# Refining a minibinder against an ImpA family domain

The starting design was a 92-residue minibinder with three helices and no reliably predicted position on its target, a gammaproteobacterial type VI secretion protein containing an ImpA family N-terminal domain. All structures and binding effects here came from computation, not measurement.

Target sequence: MAGNTERLLKTGGDPRALADFTALRGELNKLAHPARPDVDWVRVEQLCLALFRQNGVELQTAVDFTLARTHTVGLAGLCEGLELLAGLVCHQWRGLWPPQTHARVALLASV

Starting binder: SDLFDLFLEEVEEMMEEYPDNDELKELAEAYGEKFKEYVDIVKKIIRKLDDDDDDDDDDDEIEELEEELKKKLREIYKLFKKILEVLAKLFS

This is the structural model for those sequences.
């Protein structure tokens, strides 16, 4: 994306109809699986980026991206993800998907 | 909270490696304190949302907690950046 400088992100609505969101949920469901299969964090990251392009940025995928970048890049990745989340929360909160306060707070609690 | 916990664990490892760096210690303690406050705010909001009472005061209180949450997240982000700057100096 051109201009990684400080500017507002293109936010998007409900991503649940997108196949990439279903695939993203499927991969991350491994975290709760009793057999603890390995998560493909590079794939998670790629799915998040694809969703940002297809749907625009929304809070669930932004949290997932932060987690994936932390696993793929380490602390620099966490910094990127936290900067994304802080921007959304501080400057774009009003229009974020999911629209329910409880859903947003639950997502932020997972960070 | 998993990401904030992971960061704190890595910072604690760095504190063991550089035990004489007071700036790192002070920043890590501040980060831990702000993280605990963030978690407390999240818990308060969740409890308010689970309350079955239809009380107009709950809406005002939730709005205040949301503003406090936004402030805390920004404070955590600033501390996180400062810790990374200190660590970068230690590695140079």
């Amino acid at each position: 994306m051109a201009g990684n400088t400080e500017r507002l992100l293109k936010t998007g609505g409900d991503p649940r109809a997108l196949a990439d969101f279903t695939a993203l949920r499927g991969e991350l469901n491994k975290l709760a699986h009793p057999a603890r299969p390995d998560v493909d964090w590079v794939r998670v990251e790629q799915l998040c980026l694809a969703l940002f392009r297809q749907n625009g940025v929304e809070l669930q995928t932004a949290v997932d991206f932060t987690l994936a970048r932390t696993h793929t890049v380490g602390l620099a990745g966490l910094c990127e993800g936290l900067e994304l989340l802080a921007g959304l929360v501080c400057h774009q909160w009003r229009g974020l998907w999911p629209p329910q306060t409880h859903a947003r707070v639950a997502l932020l609690a997972s960070v | 909270s998993d990401l904030f916990d992971l960061f704190l664990e890595e910072v604690e490892e760095m504190m063991e490696e550089y035990p004489d760096n007071d700036e790192l210690k002070e920043l890590a303690e501040a980060y831990g304190e702000k993280f605990k406050e963030y978690v407390d705010i999240v818990k308060k909001i969740i409890r308010k949302l689970d309350d079955d009472d239809d009380d107009d005061d709950d809406d005002d209180e939730i709005e205040e907690l949301e503003e406090e949450l936004k402030k805390k997240l920004r404070e955590i982000y600033k501390l996180f950046k400062k810790i990374l700057e200190v660590l970068a100096k230690l590695f140079s």

Each mutant was built from and compared with the best design so far, the incumbent. Substitutions were always in the binder, and target residues are labelled as such.

## Mutant 1

With glutamate in place of Leu3 and tyrosine in place of Glu66, the binder was predicted to bind less tightly. The first helix gained a charge and the third lost one, but neither design docked convincingly, so contacts could not explain the result.

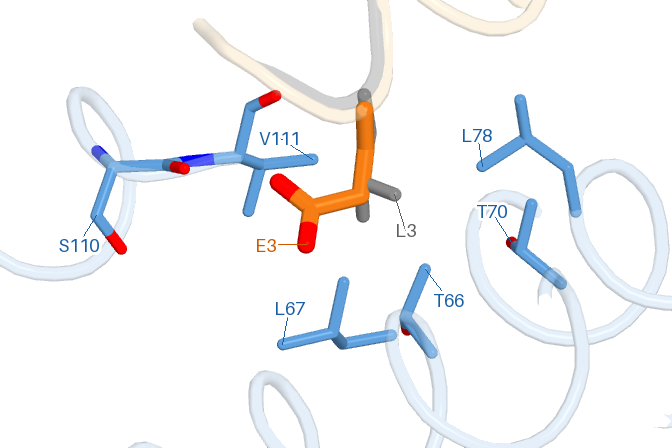
Glutamate (orange) in place of Leu3 (gray), with target residues including Thr66, Leu67 and Leu78 in blue. In every panel, a dashed line is a polar contact in that particular model; the text goes by what most predictions agree on, which may be fewer bonds.

## Mutant 2

The mutant with serine in place of Tyr38, tyrosine for Glu66, tryptophan for Arg74 and histidine for Tyr77 was expected to bind less avidly than the incumbent. These changes to the second and third helices left its placement unresolved.

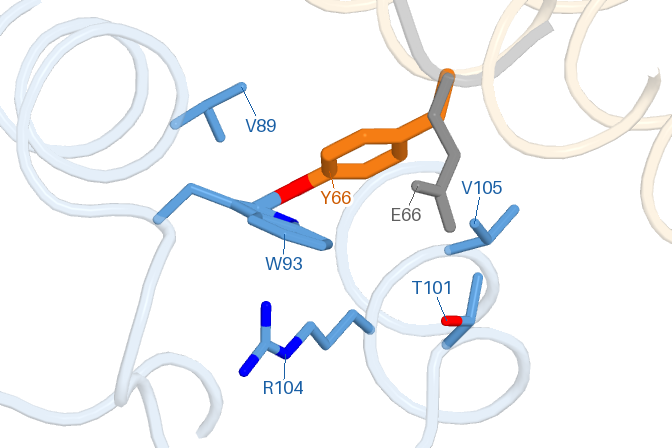
Tyrosine in place of Glu66, with target Trp93, Thr101 and Arg104.

## Mutant 3

With phenylalanine in place of Leu3 and histidine in place of Tyr38, the modelled complex was less stable. One side chain grew and the other became smaller, but there was still no dependable interface to interpret.

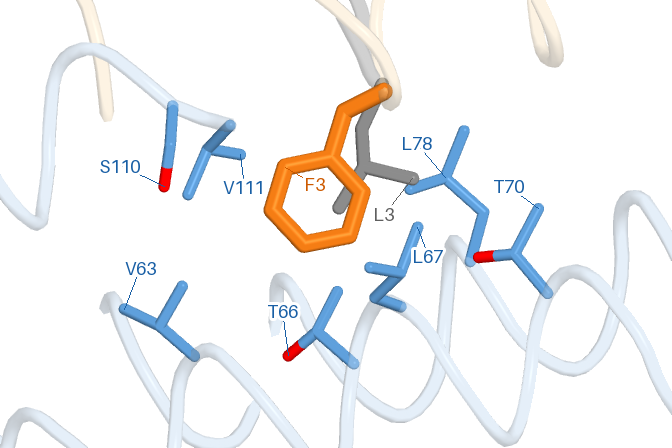
Phenylalanine in place of Leu3, with target Thr66, Leu67 and Leu78.

## Mutant 4

The variant with glutamine in place of the N-terminal Ser1 and alanine in place of Tyr38 looked like a worse binder in prediction. It also failed to settle on the target, and the starting design remained the incumbent.

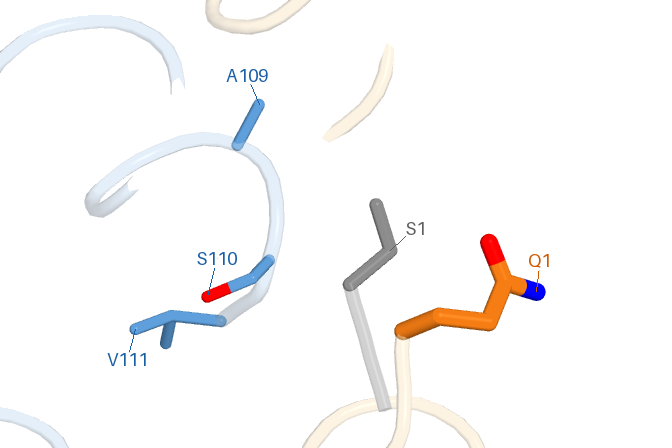
Glutamine in place of Ser1, with target Ala109, Ser110 and Val111.

## Mutant 5

For isoleucine in place of Leu6 and phenylalanine in place of Leu73, predicted affinity improved, and both were kept. A well-defined complex appeared. Ile6 made no lasting contact, but Phe73, on the third helix, lay against target Leu82, Leu85, Ala86, Val89, Leu108 and Val111. The larger ring plausibly filled this hydrophobic patch better, although it was not tested alone.

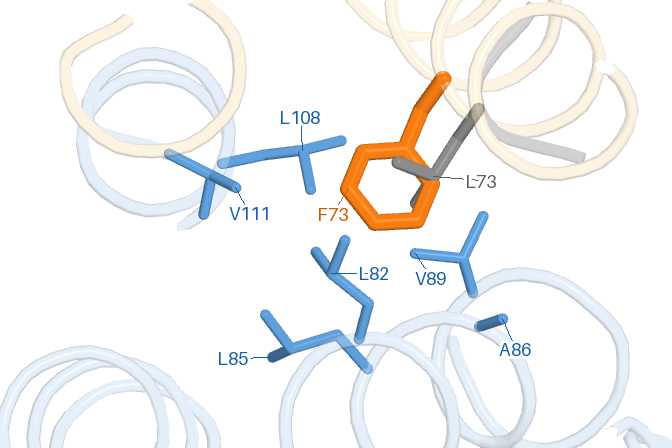
Phenylalanine in place of Leu73, with target Leu82, Leu85, Val89 and Leu108.

## Mutant 6

With valine in place of Leu3, asparagine for Leu49, leucine for Glu66 and isoleucine for Phe73, predicted binding was less tight. The binder lost its defined position. Leu3 had nestled among target Thr66, Leu67, Thr70, Leu78 and Val111, while Glu66 had formed a salt bridge with target Arg104. Shrinking both Leu3 and Phe73 may have left hydrophobic space unfilled.

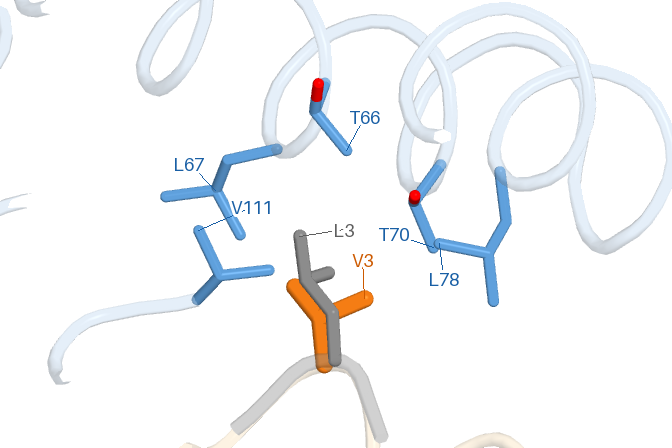
Valine in place of Leu3, with target Leu67, Thr70 and Leu78.

## Mutant 7

The mutant with leucine in place of Phe7 and tyrosine in place of Lys81 was expected to bind far less avidly. It no longer docked reliably. Phe7 had covered target Leu75 and Leu78, whereas Lys81 had no consistent partner, making the lost ring the likelier cause.

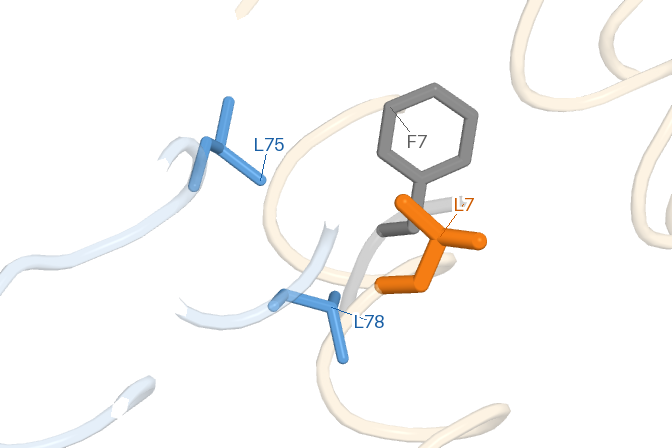
Leucine in place of Phe7, with target Leu75 and Leu78.

## Mutant 8

With tryptophan in place of Asp2, isoleucine for Leu3, valine for Phe4 and glutamate for Lys70, the computed complex was less stable. Its arrangement became uncertain. Binder residues 2 to 4 had made backbone hydrogen bonds to target Val111, and Lys70 had rested on target Val89 and Trp93. Reshaping three consecutive side chains may have disturbed that backbone pairing.

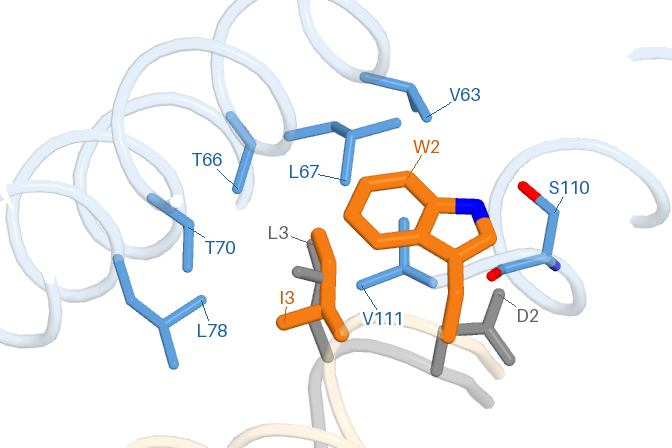
Isoleucine in place of Leu3 and tryptophan in place of Asp2, with target Leu67, Ser110 and Val111.

## Mutant 9

The variant with alanine in place of Leu3 and glutamine in place of Tyr77 looked like a worse binder in the model. No clear binding mode survived. Tyr77 had lain across target Thr5, Leu82, Glu83 and Ala86, so both substitutions removed nonpolar surface from the interface.

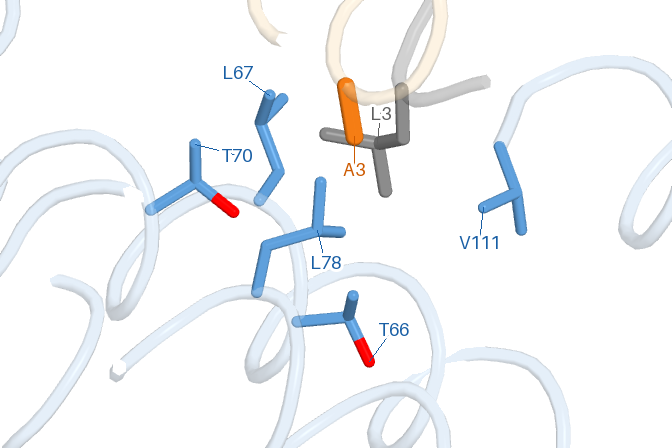
Alanine in place of Leu3, with target Thr66, Leu67 and Leu78.

## Mutant 10

For glutamine in place of Lys70 and phenylalanine in place of Tyr77, computed affinity improved, giving a new incumbent. Gln70 still touched target Val89 and Trp93 and added a hydrogen bond to the Val89 backbone. Phe77 lost target Thr5 but kept the ring's other contacts, suggesting that the hydroxyl was dispensable. Either change could have helped.

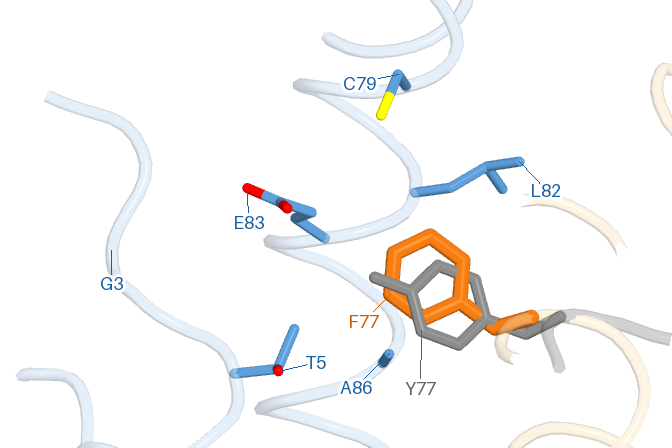
Phenylalanine in place of Tyr77, with target Leu82, Glu83 and Ala86.

## Mutant 11

With lysine in place of Phe4 and aspartate in place of Glu10, the binder was predicted to bind far less tightly. Its placement became unreliable. Glu10 had only grazed target Leu75, but Phe4 had pressed against target Leu82 and Val111, nonpolar neighbours that probably suited a charge poorly.

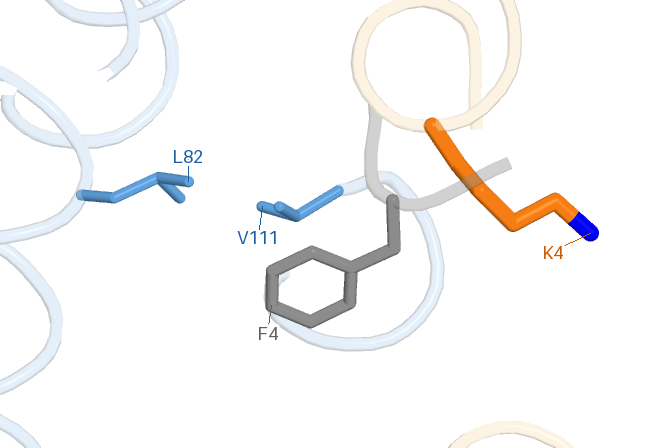
Lysine in place of Phe4, with target Leu82 and Val111.

## Mutant 12

The mutant with tryptophan in place of Leu3 and histidine in place of Lys81 was expected to bind far less avidly. It had no settled orientation. Lys81 had merely brushed target Glu83, so a likelier explanation was that tryptophan crowded the space by target Leu67 and Leu78.

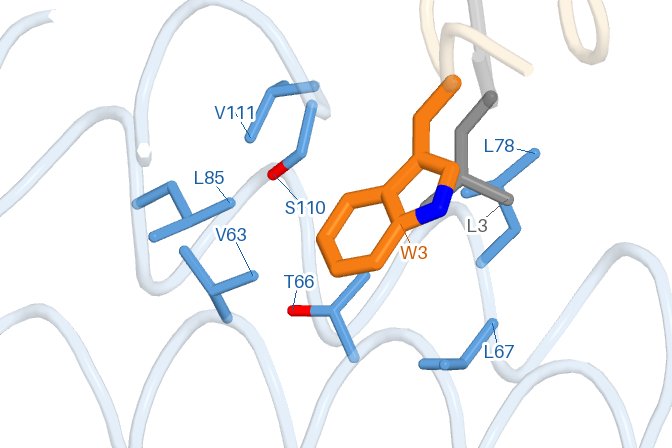
Tryptophan in place of Leu3, with target Val63, Leu67 and Leu78.

## Mutant 13

With histidine in place of Ser1 and tyrosine in place of Leu3, the modelled complex was far less stable. Docking was again uncertain. Ser1 had hardly touched the target, so suspicion fell on another large ring in the site that leucine had occupied.

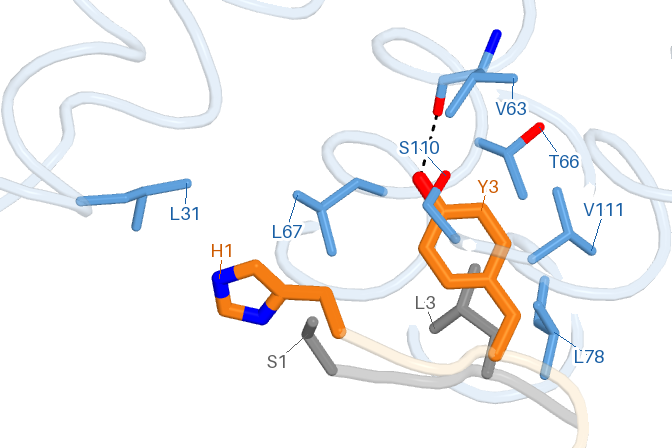
Tyrosine in place of Leu3 and histidine in place of Ser1, with target Leu67, Leu78 and Ser110.

## Mutant 14

The variant with arginine in place of Glu17 and alanine in place of Val42 looked like a better binder in prediction and became the incumbent. Neither residue at position 17 engaged the target, and Ala42 met target Ala109 as valine had. Binder Tyr38 now reached Ala109 too, perhaps because the second helix could sit closer, but the contacts explained little.

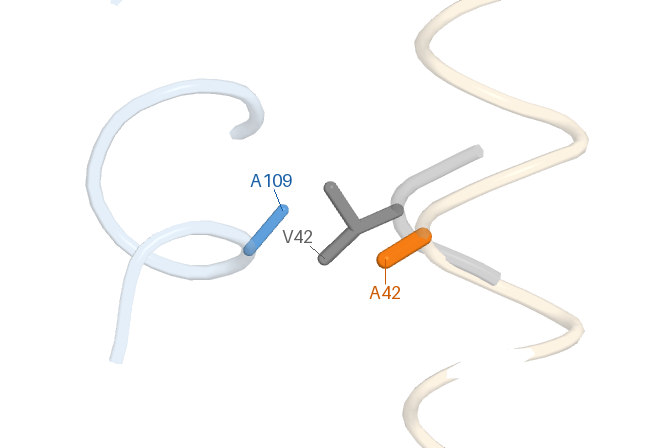
Alanine in place of Val42, with target Ala109 and the old binder overlaid on the new pose.

## Mutant 15

For leucine in place of Ile46 and alanine in place of Arg74, predicted affinity improved, and both were carried forward. Ile46 had made no persistent contact, but Leu46 reached target His102, Val105 and Ala106, and binder Leu49 and Leu69 gained contacts nearby. Ala74 gave up most of arginine's contact with target Cys90. Leucine branches farther from the backbone than isoleucine, which may have fitted this surface better.

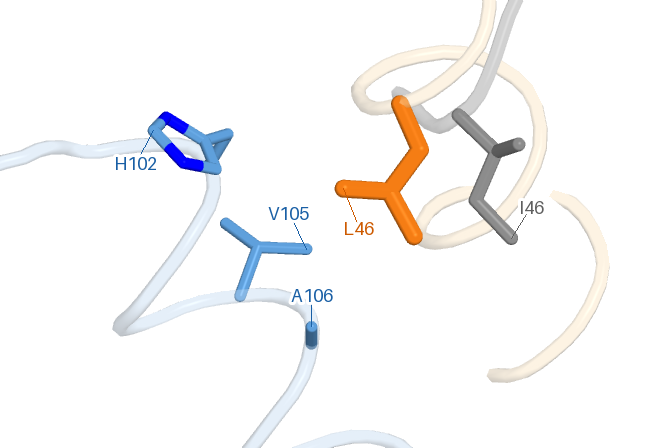
Leucine in place of Ile46, with target His102, Val105 and Ala106 and the old binder overlaid on the new pose.

## Mutant 16

With aspartate in place of Ser1 and leucine in place of Phe77, predicted binding was far less tight. The binder stayed docked, but position 1 lost a backbone hydrogen bond to target Ala109, and position 77 no longer reached target Ala86. Binder Glu66 also lost its bonds to target Trp93 and Arg104. A new salt bridge from binder Lys81 to target Glu83 apparently could not compensate.

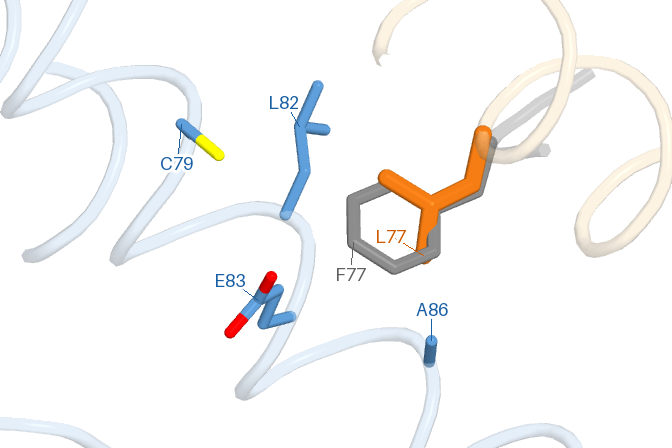
Leucine in place of Phe77, with target Leu82, Glu83 and Ala86.

## Mutant 17

The mutant with arginine in place of Asp2, methionine for Phe4, tyrosine for Phe35 and isoleucine for Glu66 was expected to bind more avidly, and it became the incumbent. Arg2 traded a backbone bond with target Val111 for a hydrogen bond to the target's Ala109 backbone and packing against its Ser110 and Val111. Met4 kept its hold on Val111 but lost target Leu82, while Tyr35 made no steady contact. Ile66 exchanged glutamate's polar bonds for nonpolar contact with target Trp93.

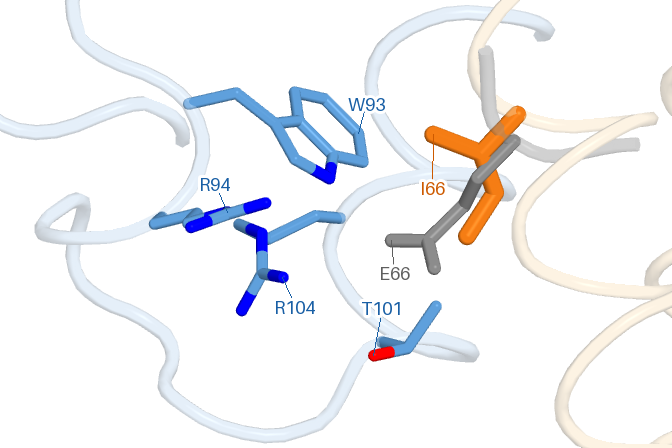
Isoleucine in place of Glu66, with target Trp93, Thr101 and Arg104.

## Mutant 18

With tyrosine in place of Met14 and glutamate in place of Ile66, the computed complex was about equally stable, and the incumbent stayed. Position 14 remained out of steady contact. Glu66 recovered its hydrogen bond to target Trp93 and salt bridge with target Arg104, perhaps offset by the cost of stripping water from the charges. This suggested that the previous gain had come mainly from outside position 66.

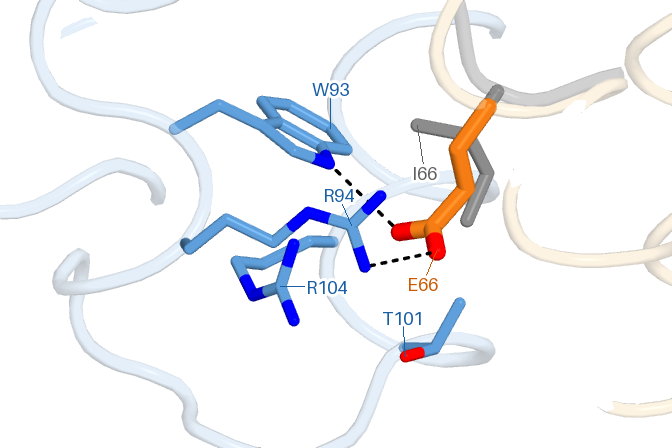
Glutamate in place of Ile66, with target Trp93, Thr101 and Arg104.

## What the target wanted

Mutant 17 was the best design overall, with a confidently modelled interface and far better predicted binding than the start.

Final binder: SRLMDIFLEEVEEMMERYPDNDELKELAEAYGEKYKEYVDIAKKILRKLDDDDDDDDDDDEIEELIEELQKKFAEIFKLFKKILEVLAKLFS

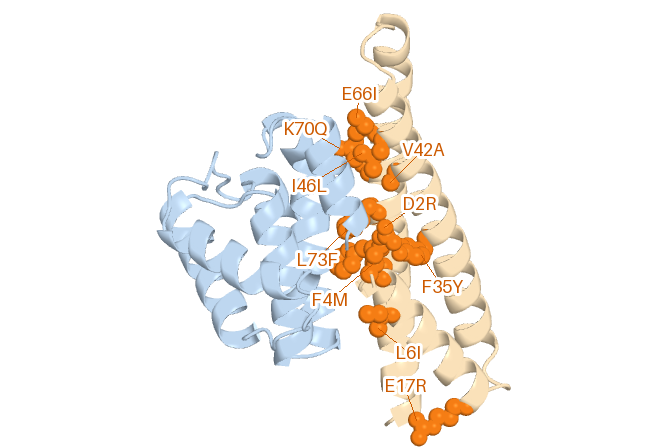
The final complex, with the target pale blue, the binder pale orange and side chains differing from the start as orange spheres.

The predictions favored hydrophobic coverage of the target's C-terminal helices. On the binder's third helix, that meant phenylalanine at 73 and 77, with Phe80 and Leu84 extending the surface toward target Leu75 and Cys79. On the first, it meant Leu3 and Phe7, and on the second, Leu46 flanked by Ile45 and Leu49 over target residues 101 to 106.

Favored designs also bonded to the target's backbone, through Arg2, Tyr38 and Gln70 and by pairing binder residues 3 and 4 with target Val111. Position 4 accepted phenylalanine or methionine, and position 66 isoleucine or glutamate.

The predictions argued against any tested replacement for Leu3, lysine at 4, and smaller side chains at 7, 73 or 77. Because every mutant combined substitutions, each of these preferences remained an inference.